Minibinder mutants against an Aspergillus MaoC-like domain-containing protein

The binder covered a continuous stretch near the N-terminus of the target, a MaoC-like domain-containing protein from Aspergillus. This surface ran from a short helix through a proline-rich loop to a short strand and the loop beyond, mixing hydrophobic side chains with an arginine and a histidine. Nothing was tested at the bench, and all structures and effects on binding were computed.

Target sequence: MTEGIFAIKAEKIKNHAAKAWAEVKPLADVLPRPRHGPLAPFFGTPECDTVLKMALDEYLQKPSTPEFRSHLRVSGHIAFPGVVATGQTTTILVPLQVIGEVNVGPVRIDLEHHYNILSLCDVEVSEGGKMVALVVSNIPAQ

Starting binder, 92 residues: SIDVKFGKDMTHDERAEKLYEIMDEAVSDEVIDKLVDEAFDELVELFKQKGPPLKALLNFVNVFRVDAEYEGDEKSIKFAKKLMKKIKEKMN

The two are predicted to dock like this:
């Protein structure tokens, strides 16, 4: 059982994620499944940056500085069916689209939440499923 | 001769596979440079119906590049990097 996965229900972040999805959808829809694995990266939009900062600041319980953020890894990904692991450091995951069953460890991912993942775990996308998400990783232990 | 045509009904997965087929036939840097220009012209047209076409195409080609890097496919890496450079130049 993974103890370090927290589903966070934050209305403002969810609403901004929906706006980010509108910008991302035409960019994400063109992405093929890579031959080497189920993750296809995409370059974020300005609204993606807004969403990730809001989620990061919520996790930190304070505004992050540009210097702090410059040390973090920020990315957009499409997860096709398959399994990928998170890293050892804290990862914040904000889903923009979820089709079918998608889980982070024992927790099912949905669009009502974003997820603070404090430990290594698997993200699994079922056959026929898909997730589009924004990720901040390499966050130092607080 | 190498056929750089993408059907309008192709999925993006099929388009990525077509790029791999094209790269299997590429034999020189001069051929690769020509293929970059031809692929740009063909794909930009197909992406015009999906919001900002150059940014969408950049994302598509970047996935192809990441795959090529994972496999160590130097011809495909060179092609993808040159195509991405051309896309970025046109975005400015």
């Amino acid at each position: 059982m993974t103890e370090g996965i927290f589903a966070i229900k934050a209305e403002k972040i969810k609403n901004h994620a929906a706006k980010a999805w509108a910008e991302v959808k035409p960019l994400a829809d063109v992405l093929p499944r890579p031959r080497h694995g189920p993750l296809a990266p995409f370059f974020g939009t300005p609204e993606c940056d807004t969403v990730l900062k809001m989620a990061l600041d919520e996790y930190l319980q304070k505004p992050s500085t540009p210097e702090f953020r410059s040390h973090l890894r920020v990315s957009g990904h499409i997860a096709f069916p398959g399994v990928v692991a998170t890293g050892q450091t804290t990862t914040i995951l904000v889903p923009l689209q979820v089709i079918g069953e998608v889980n982070v460890g024992p927790v099912r991912i949905d669009l009502e939440h974003h997820y603070n993942i404090l430990s290594l775990c698997d993200v699994e996308v079922s056959e026929g499923g898909k997730m589009v998400a924004l990720v901040v990783s390499n966050i130092p232990a607080q | 001769s190498i056929d750089v045509k993408f059907g309008k009904d192709m999925t993006h997965d099929e388009r990525a596979e077509k790029l791999y087929e094209i790269m299997d036939e590429a034999v020189s840097d001069e051929v690769i440079d020509k293929l970059v220009d031809e692929a740009f012209d063909e794909l930009v047209e197909l992406f015009k119906q999906k919001g900002p076409p150059l940014k969408a195409l950049l994302n598509f080609v970047n996935v192809f590049r990441v795959d090529a890097e994972y496999e160590g496919d130097e011809k495909s890496i060179k092609f993808a990097k040159k195509l991405m450079k051309k896309i970025k130049e046109k975005m400015n």

The binder met the target mainly through helices 1 and 3. Each mutant was made from, and compared with, the working design, meaning the best so far. Mutations always refer to the binder.

D13G+N59P changed both helices. D13 in helix 1 lay against target P32 and hydrogen-bonded to the backbone of target R33, while N59 in helix 3 touched target F42 and bonded to the backbone of F43. Once these mutations were in the sequence, predicted affinity was far lower. G13 only grazed target P32, and P59 touched target L27, L31 and F43. Both hydrogen bonds were gone, and glycine and proline also tend to destabilize helices, so either mutation could have been responsible.

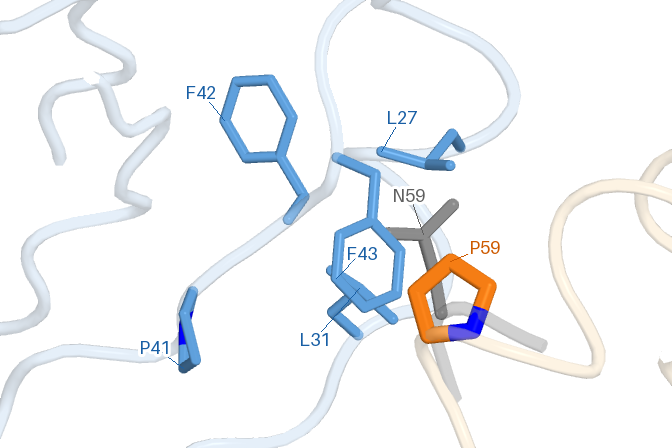
N59P, with the old side chain in gray, the new one in orange, and target L27, L31 and P41 to F43 in blue. Here and below, any dashes link polar atoms that lie close in one sampled model; the text goes by what most predictions agree on, which may be fewer bonds.

E17P replaced a helix 1 glutamate that formed a salt bridge with target R35. Against the working design, it was predicted to leave a poorer binder. P17 had no lasting target contact, and the lost charge pair, a strained helix or both probably accounted for the drop.

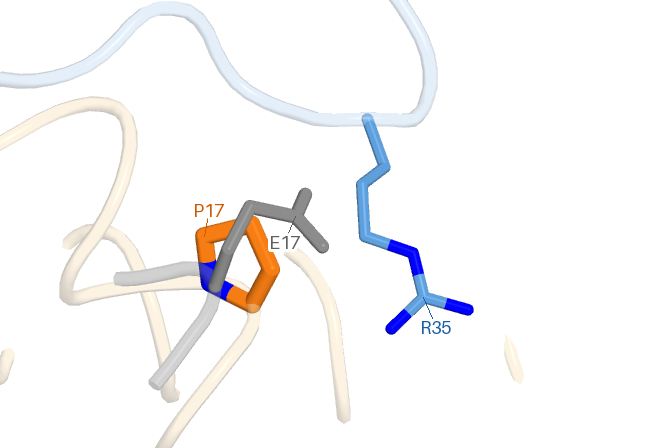
E17P beside target R35.

E17Y+N59M+D67L altered that glutamate, the asparagine bonded to target F43, and D67 in helix 3. D67 lay along target P34 and R35 and hydrogen-bonded to the backbone of R35 and H36, as well as to H36 itself. Following these mutations, modelled binding was greatly reduced. The binder could not be placed reliably, perhaps because the more hydrophobic replacements could not reproduce those polar bonds.

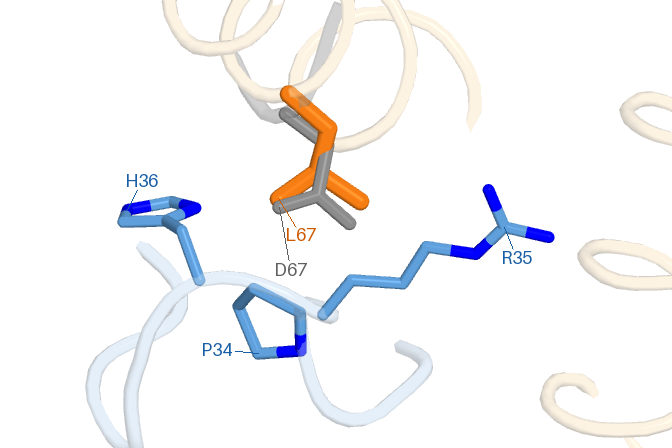
D67L, laid onto the earlier pose, with target P34, R35 and H36.

V63F enlarged a helix 3 residue nestled among target L31, P32, P34 and A40. Our model suggested that it severely hindered recognition of the target. No dependable pose emerged, and a phenyl ring was probably too big for the space valine had filled.

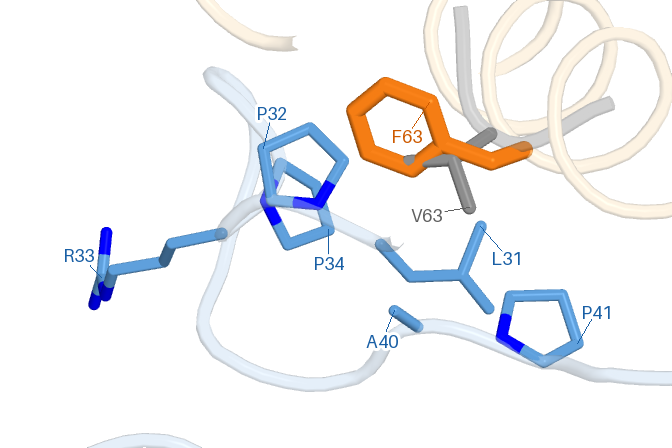
V63F with target L31 to P34, A40 and P41.

Y20W+Y70K replaced tyrosines in helices 1 and 3, which rested against target R35 and H36 respectively. With the pair in place, predicted affinity was higher, and this became the working design. W20 and K70 kept the same partners. The broader tryptophan ring may have suited the flat, charged end of the arginine, but neither mutation was tried alone.

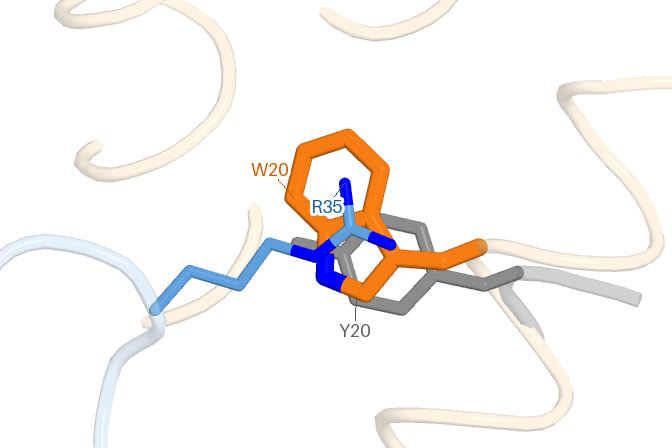
Y20W beside target R35.

K50W+A56Q+D67S changed K50 in helix 2, which only brushed target P26, A56 in helix 3, which touched target V30, and the backbone-binding D67. Compared with the working design, the mutant was predicted to be a far poorer binder. Its pose was uncertain. Glutamine may have crowded target V30, or serine fallen short of the loop, but the effects could not be separated.

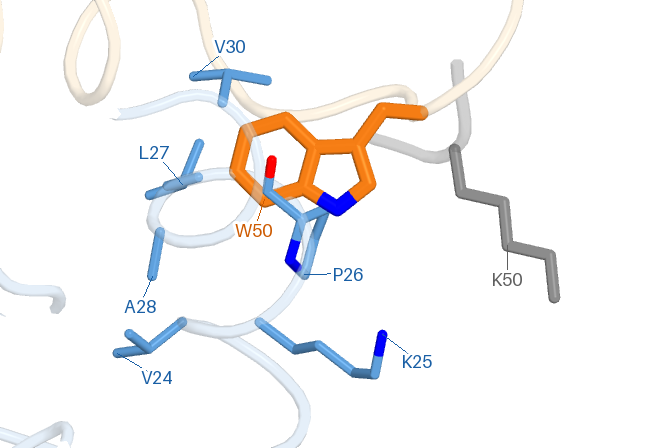
K50W, laid onto the earlier pose, with target V24 to A28 and V30.

G7P changed a binder loop residue with no stable target contact. Following it, computed binding fell sharply. No trustworthy pose was found, and contacts offered no explanation. Glycine can adopt backbone angles forbidden to proline, so the binder's own fold may have suffered.

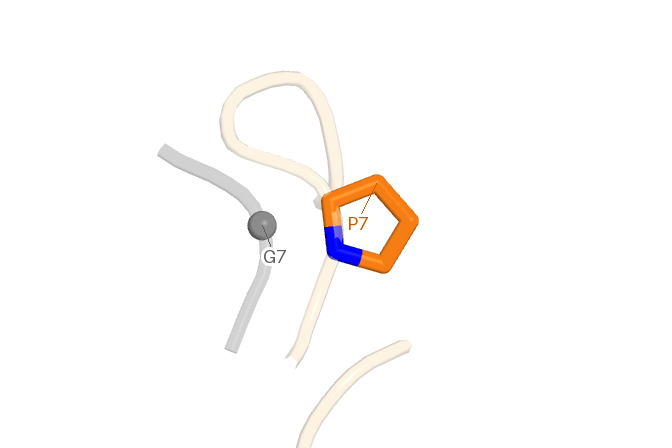
G7P, laid onto the earlier pose, with no target residue close enough to draw.

H12N+E21K+V27K changed H12 in helix 1, which touched target V30, along with E21 in the same helix and V27 in a binder loop, both clear of the target. The model suggested enhanced recognition, and all three mutations were carried forward. N12 hydrogen-bonded to the backbone of target D29 and L31 and lay along V30 to P32, while neither lysine made steady contact. An amide can both donate and accept hydrogen bonds, which made N12 a plausible contributor, although the added positive charge could also have mattered.

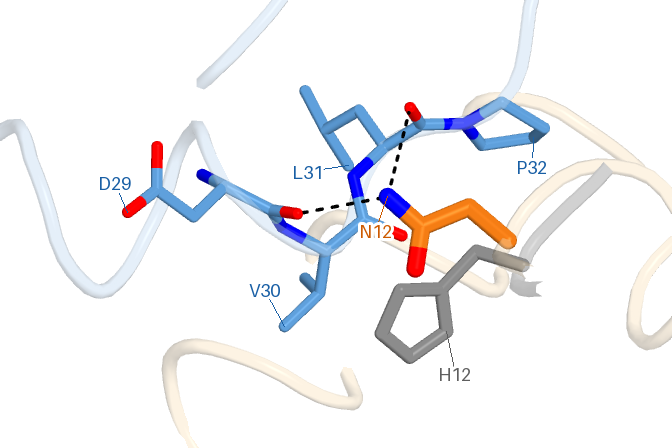
H12N with target D29, V30, L31 and P32.

K70M replaced the lysine lying against target H36. Once it was in the sequence, predicted affinity was essentially unchanged, and the working design kept K70. M70 touched the same histidine, while a hydrogen bond to it shifted from binder E71 to D67. A long side chain seemed to serve here with or without a charge.

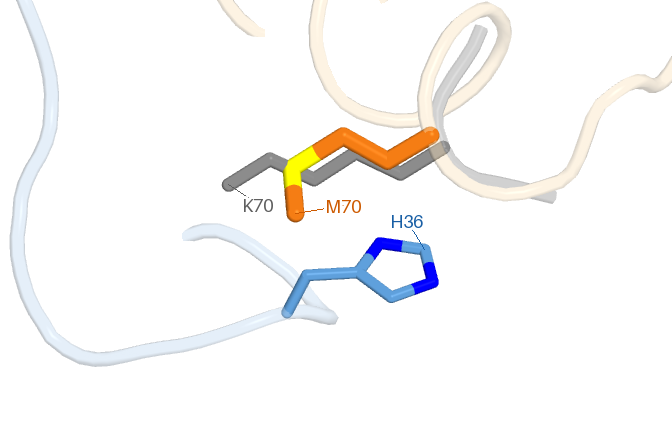
K70M beside target H36.

E17K+E71P changed two glutamates that each formed a salt bridge with target R35. E71, in helix 3, also touched and hydrogen-bonded to target H36. Relative to the working design, a poorer binder was predicted. K17 made no steady contact, and P71 merely rested against the histidine. Binder D24 picked up a salt bridge to the arginine, apparently too little to offset the lost pairings or a proline in the helix.

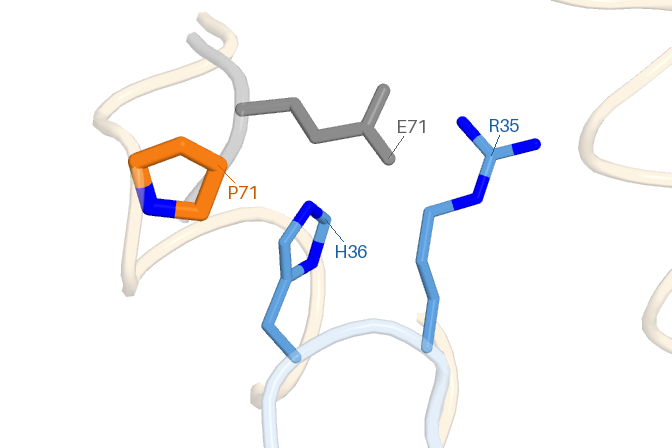
E71P with target R35 and H36.

F60V shrank a helix 3 residue that spanned target V30 and P32. Following this mutation, modelled binding was reduced. V60 reached only target V30, and binder F47 lost its own contact with that valine. The ring probably both covered the loop and supported neighboring binder side chains.

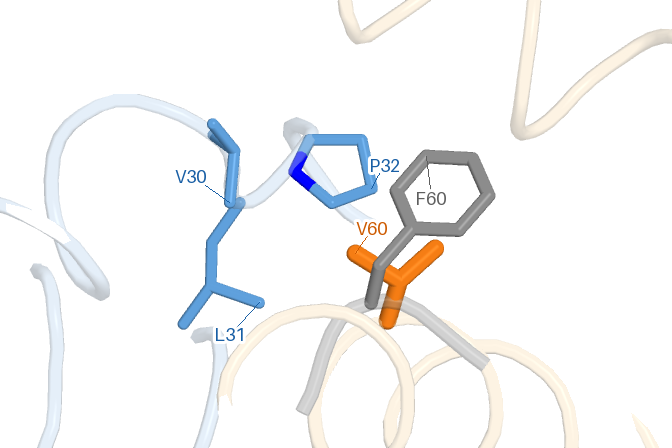
F60V with target V30, L31 and P32.

A56I+D67N+K70Q changed the helix 3 residues touching target V30, P34 to H36, and H36, respectively. Our model suggested that the combination hindered recognition. I56 spread onto target P26 and L27, and Q70 stayed against H36. N67 kept the bond to the backbone of target R35 but lost that to H36. A carboxylate may have suited consecutive backbone NH groups better than an amide, though the bulkier I56 could also have been to blame.

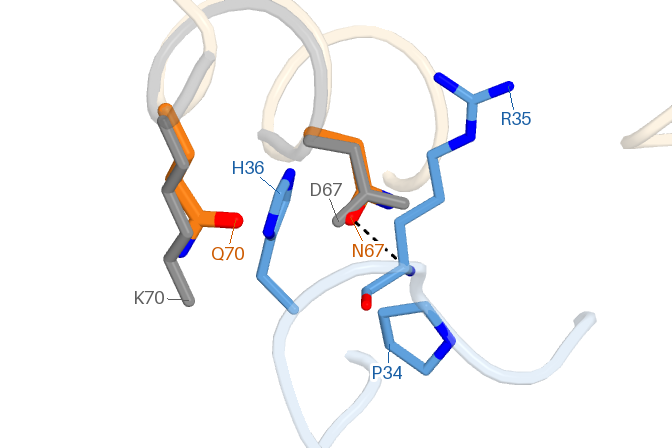
D67N and K70Q with target P34, R35 and H36.

K50E reversed the charge of a helix 2 residue that had no steady target contact. With it in the sequence, predicted affinity rose, and E50 joined the working design. The glutamate made no steady contact either, while binder P52 moved from target L27 to V30. The contacts did not clearly explain the gain, which may have been electrostatic.

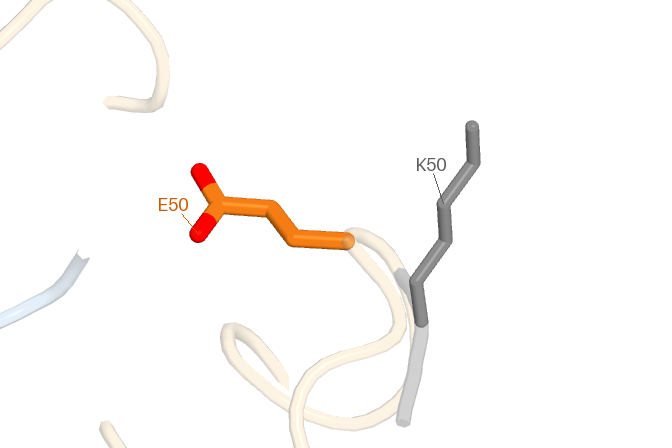
K50E, with the old binder laid onto the new pose and no target residue close enough to draw.

N12F+F47K+K55G replaced the asparagine bonded to target D29 and L31, a helix 2 phenylalanine touching target V30, and a helix 3 lysine that lay against target L27 and F43 and bonded to the backbone of G44. Against the working design, the result was predicted to be a much poorer binder. F12 touched only target V30, and K47 and G55 had no lasting contacts. Losing backbone bonds and hydrophobic cover together probably explained the fall.

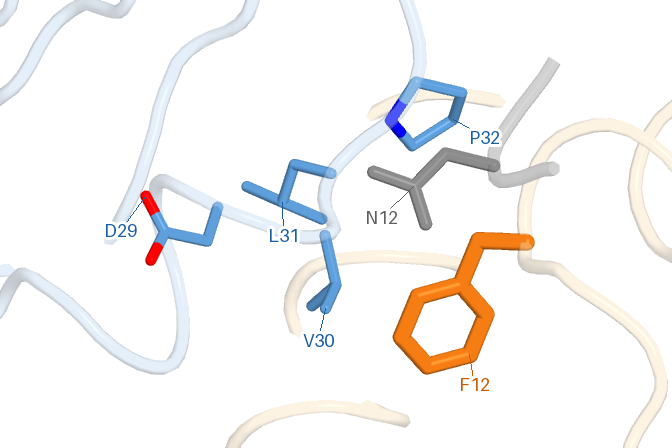
N12F with target D29, V30, L31 and P32.

F47L+V63M+E71D changed the residues meeting target V30, P32 and P34, and R35 and H36, respectively. After these mutations, computed binding was greatly reduced. L47 no longer reached the target, whereas D71 kept the glutamate's interactions. M63 extended to target A40 and P41, and binder D67 lost its bond to the backbone of target H36. As with V63F, extra bulk may have pushed the loop away, although V63M was not isolated.

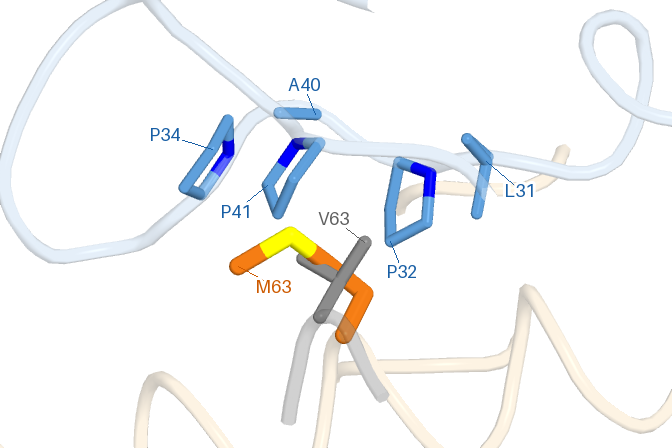
V63M with target L31, P32, P34, A40 and P41.

V63M+D67Y+K70H altered successive turns of helix 3 that followed the target loop from P32 to H36. The model suggested badly impaired recognition. No reliable complex was obtained, plausibly because larger residues at 63 and 67 crowded the loop while the carboxylate that bound it was removed.

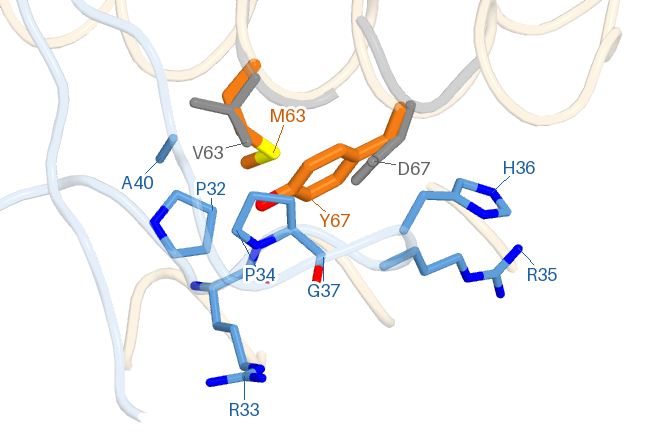
D67Y and V63M, laid onto the earlier pose, with target P32 to G37 and A40.

D13A removed the aspartate bonded to the backbone of target R33. Once it was introduced, predicted affinity was far lower. A13 hardly reached target P32, and binder N12 traded its bonds to target D29 and L31 for one to V30. Alanine suits helices, so this loss, echoing the mutant containing D13G, pointed to the aspartate side chain as an anchor.

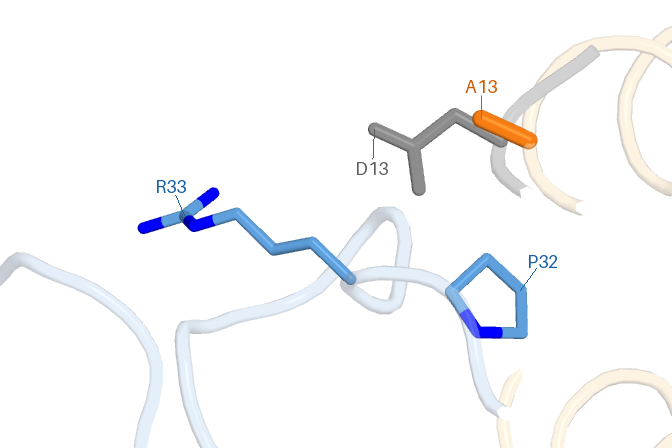
D13A with target P32 and R33.

A56V enlarged the alanine lying against target L27 and V30. Compared with the working design, it was predicted to give a poorer binder. V56 added contact with target P26, but binder N12 lost its hold on target L31 and P32. As with A56I, a larger side chain may have nudged the partners out of register.

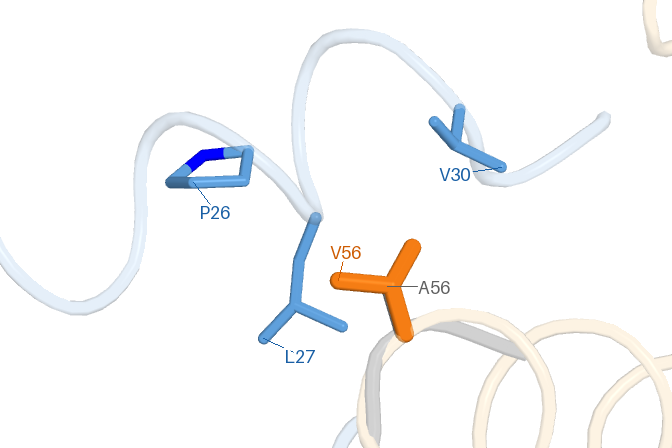
A56V with target P26, L27 and V30.

W20R+K70D replaced the residues resting on target R35 and H36. Following these mutations, modelled binding dropped steeply. The binder had no well-defined pose. R20 would have set like charges together, and D70 may have been too short to cover the histidine, but neither was tried alone.

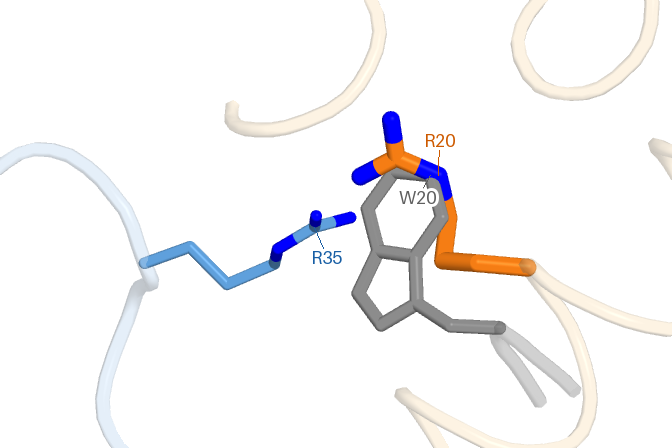
W20R beside target R35.

The best design overall carried H12N+Y20W+E21K+V27K+K50E+Y70K. It was predicted to bind far better than the start, with a confidently modelled interface.

Final binder: SIDVKFGKDMTNDERAEKLWKIMDEAKSDEVIDKLVDEAFDELVELFKQEGPPLKALLNFVNVFRVDAEKEGDEKSIKFAKKLMKKIKEKMN

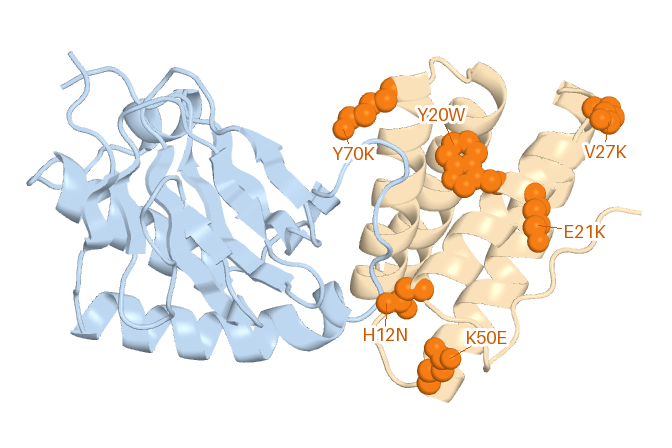
The final complex, with the target in pale blue, the binder in pale orange and side chains that differ from the start as orange spheres.

The predictions favored a binder that met the target's exposed backbone with polar side chains: N12 for target D29 and L31, D13 for R33, D67 for R35 and H36, N59 for F43 and K55 for G44. Of these, only D13 was tested alone. Around target L27 to P34 they favored closely fitted hydrophobic residues, with aromatic F47 and F60, small A56 and compact V63. Target R35 appeared best served by an aromatic residue at binder position 20 and acidic residues nearby, while either lysine or methionine at 70 could cover target H36. Glutamate was preferred to lysine at 50 despite making no steady contact. The predictions argued against added bulk at 56 or 63, loss of the aspartates at 13 and 67, and proline in the interface helices or in place of G7.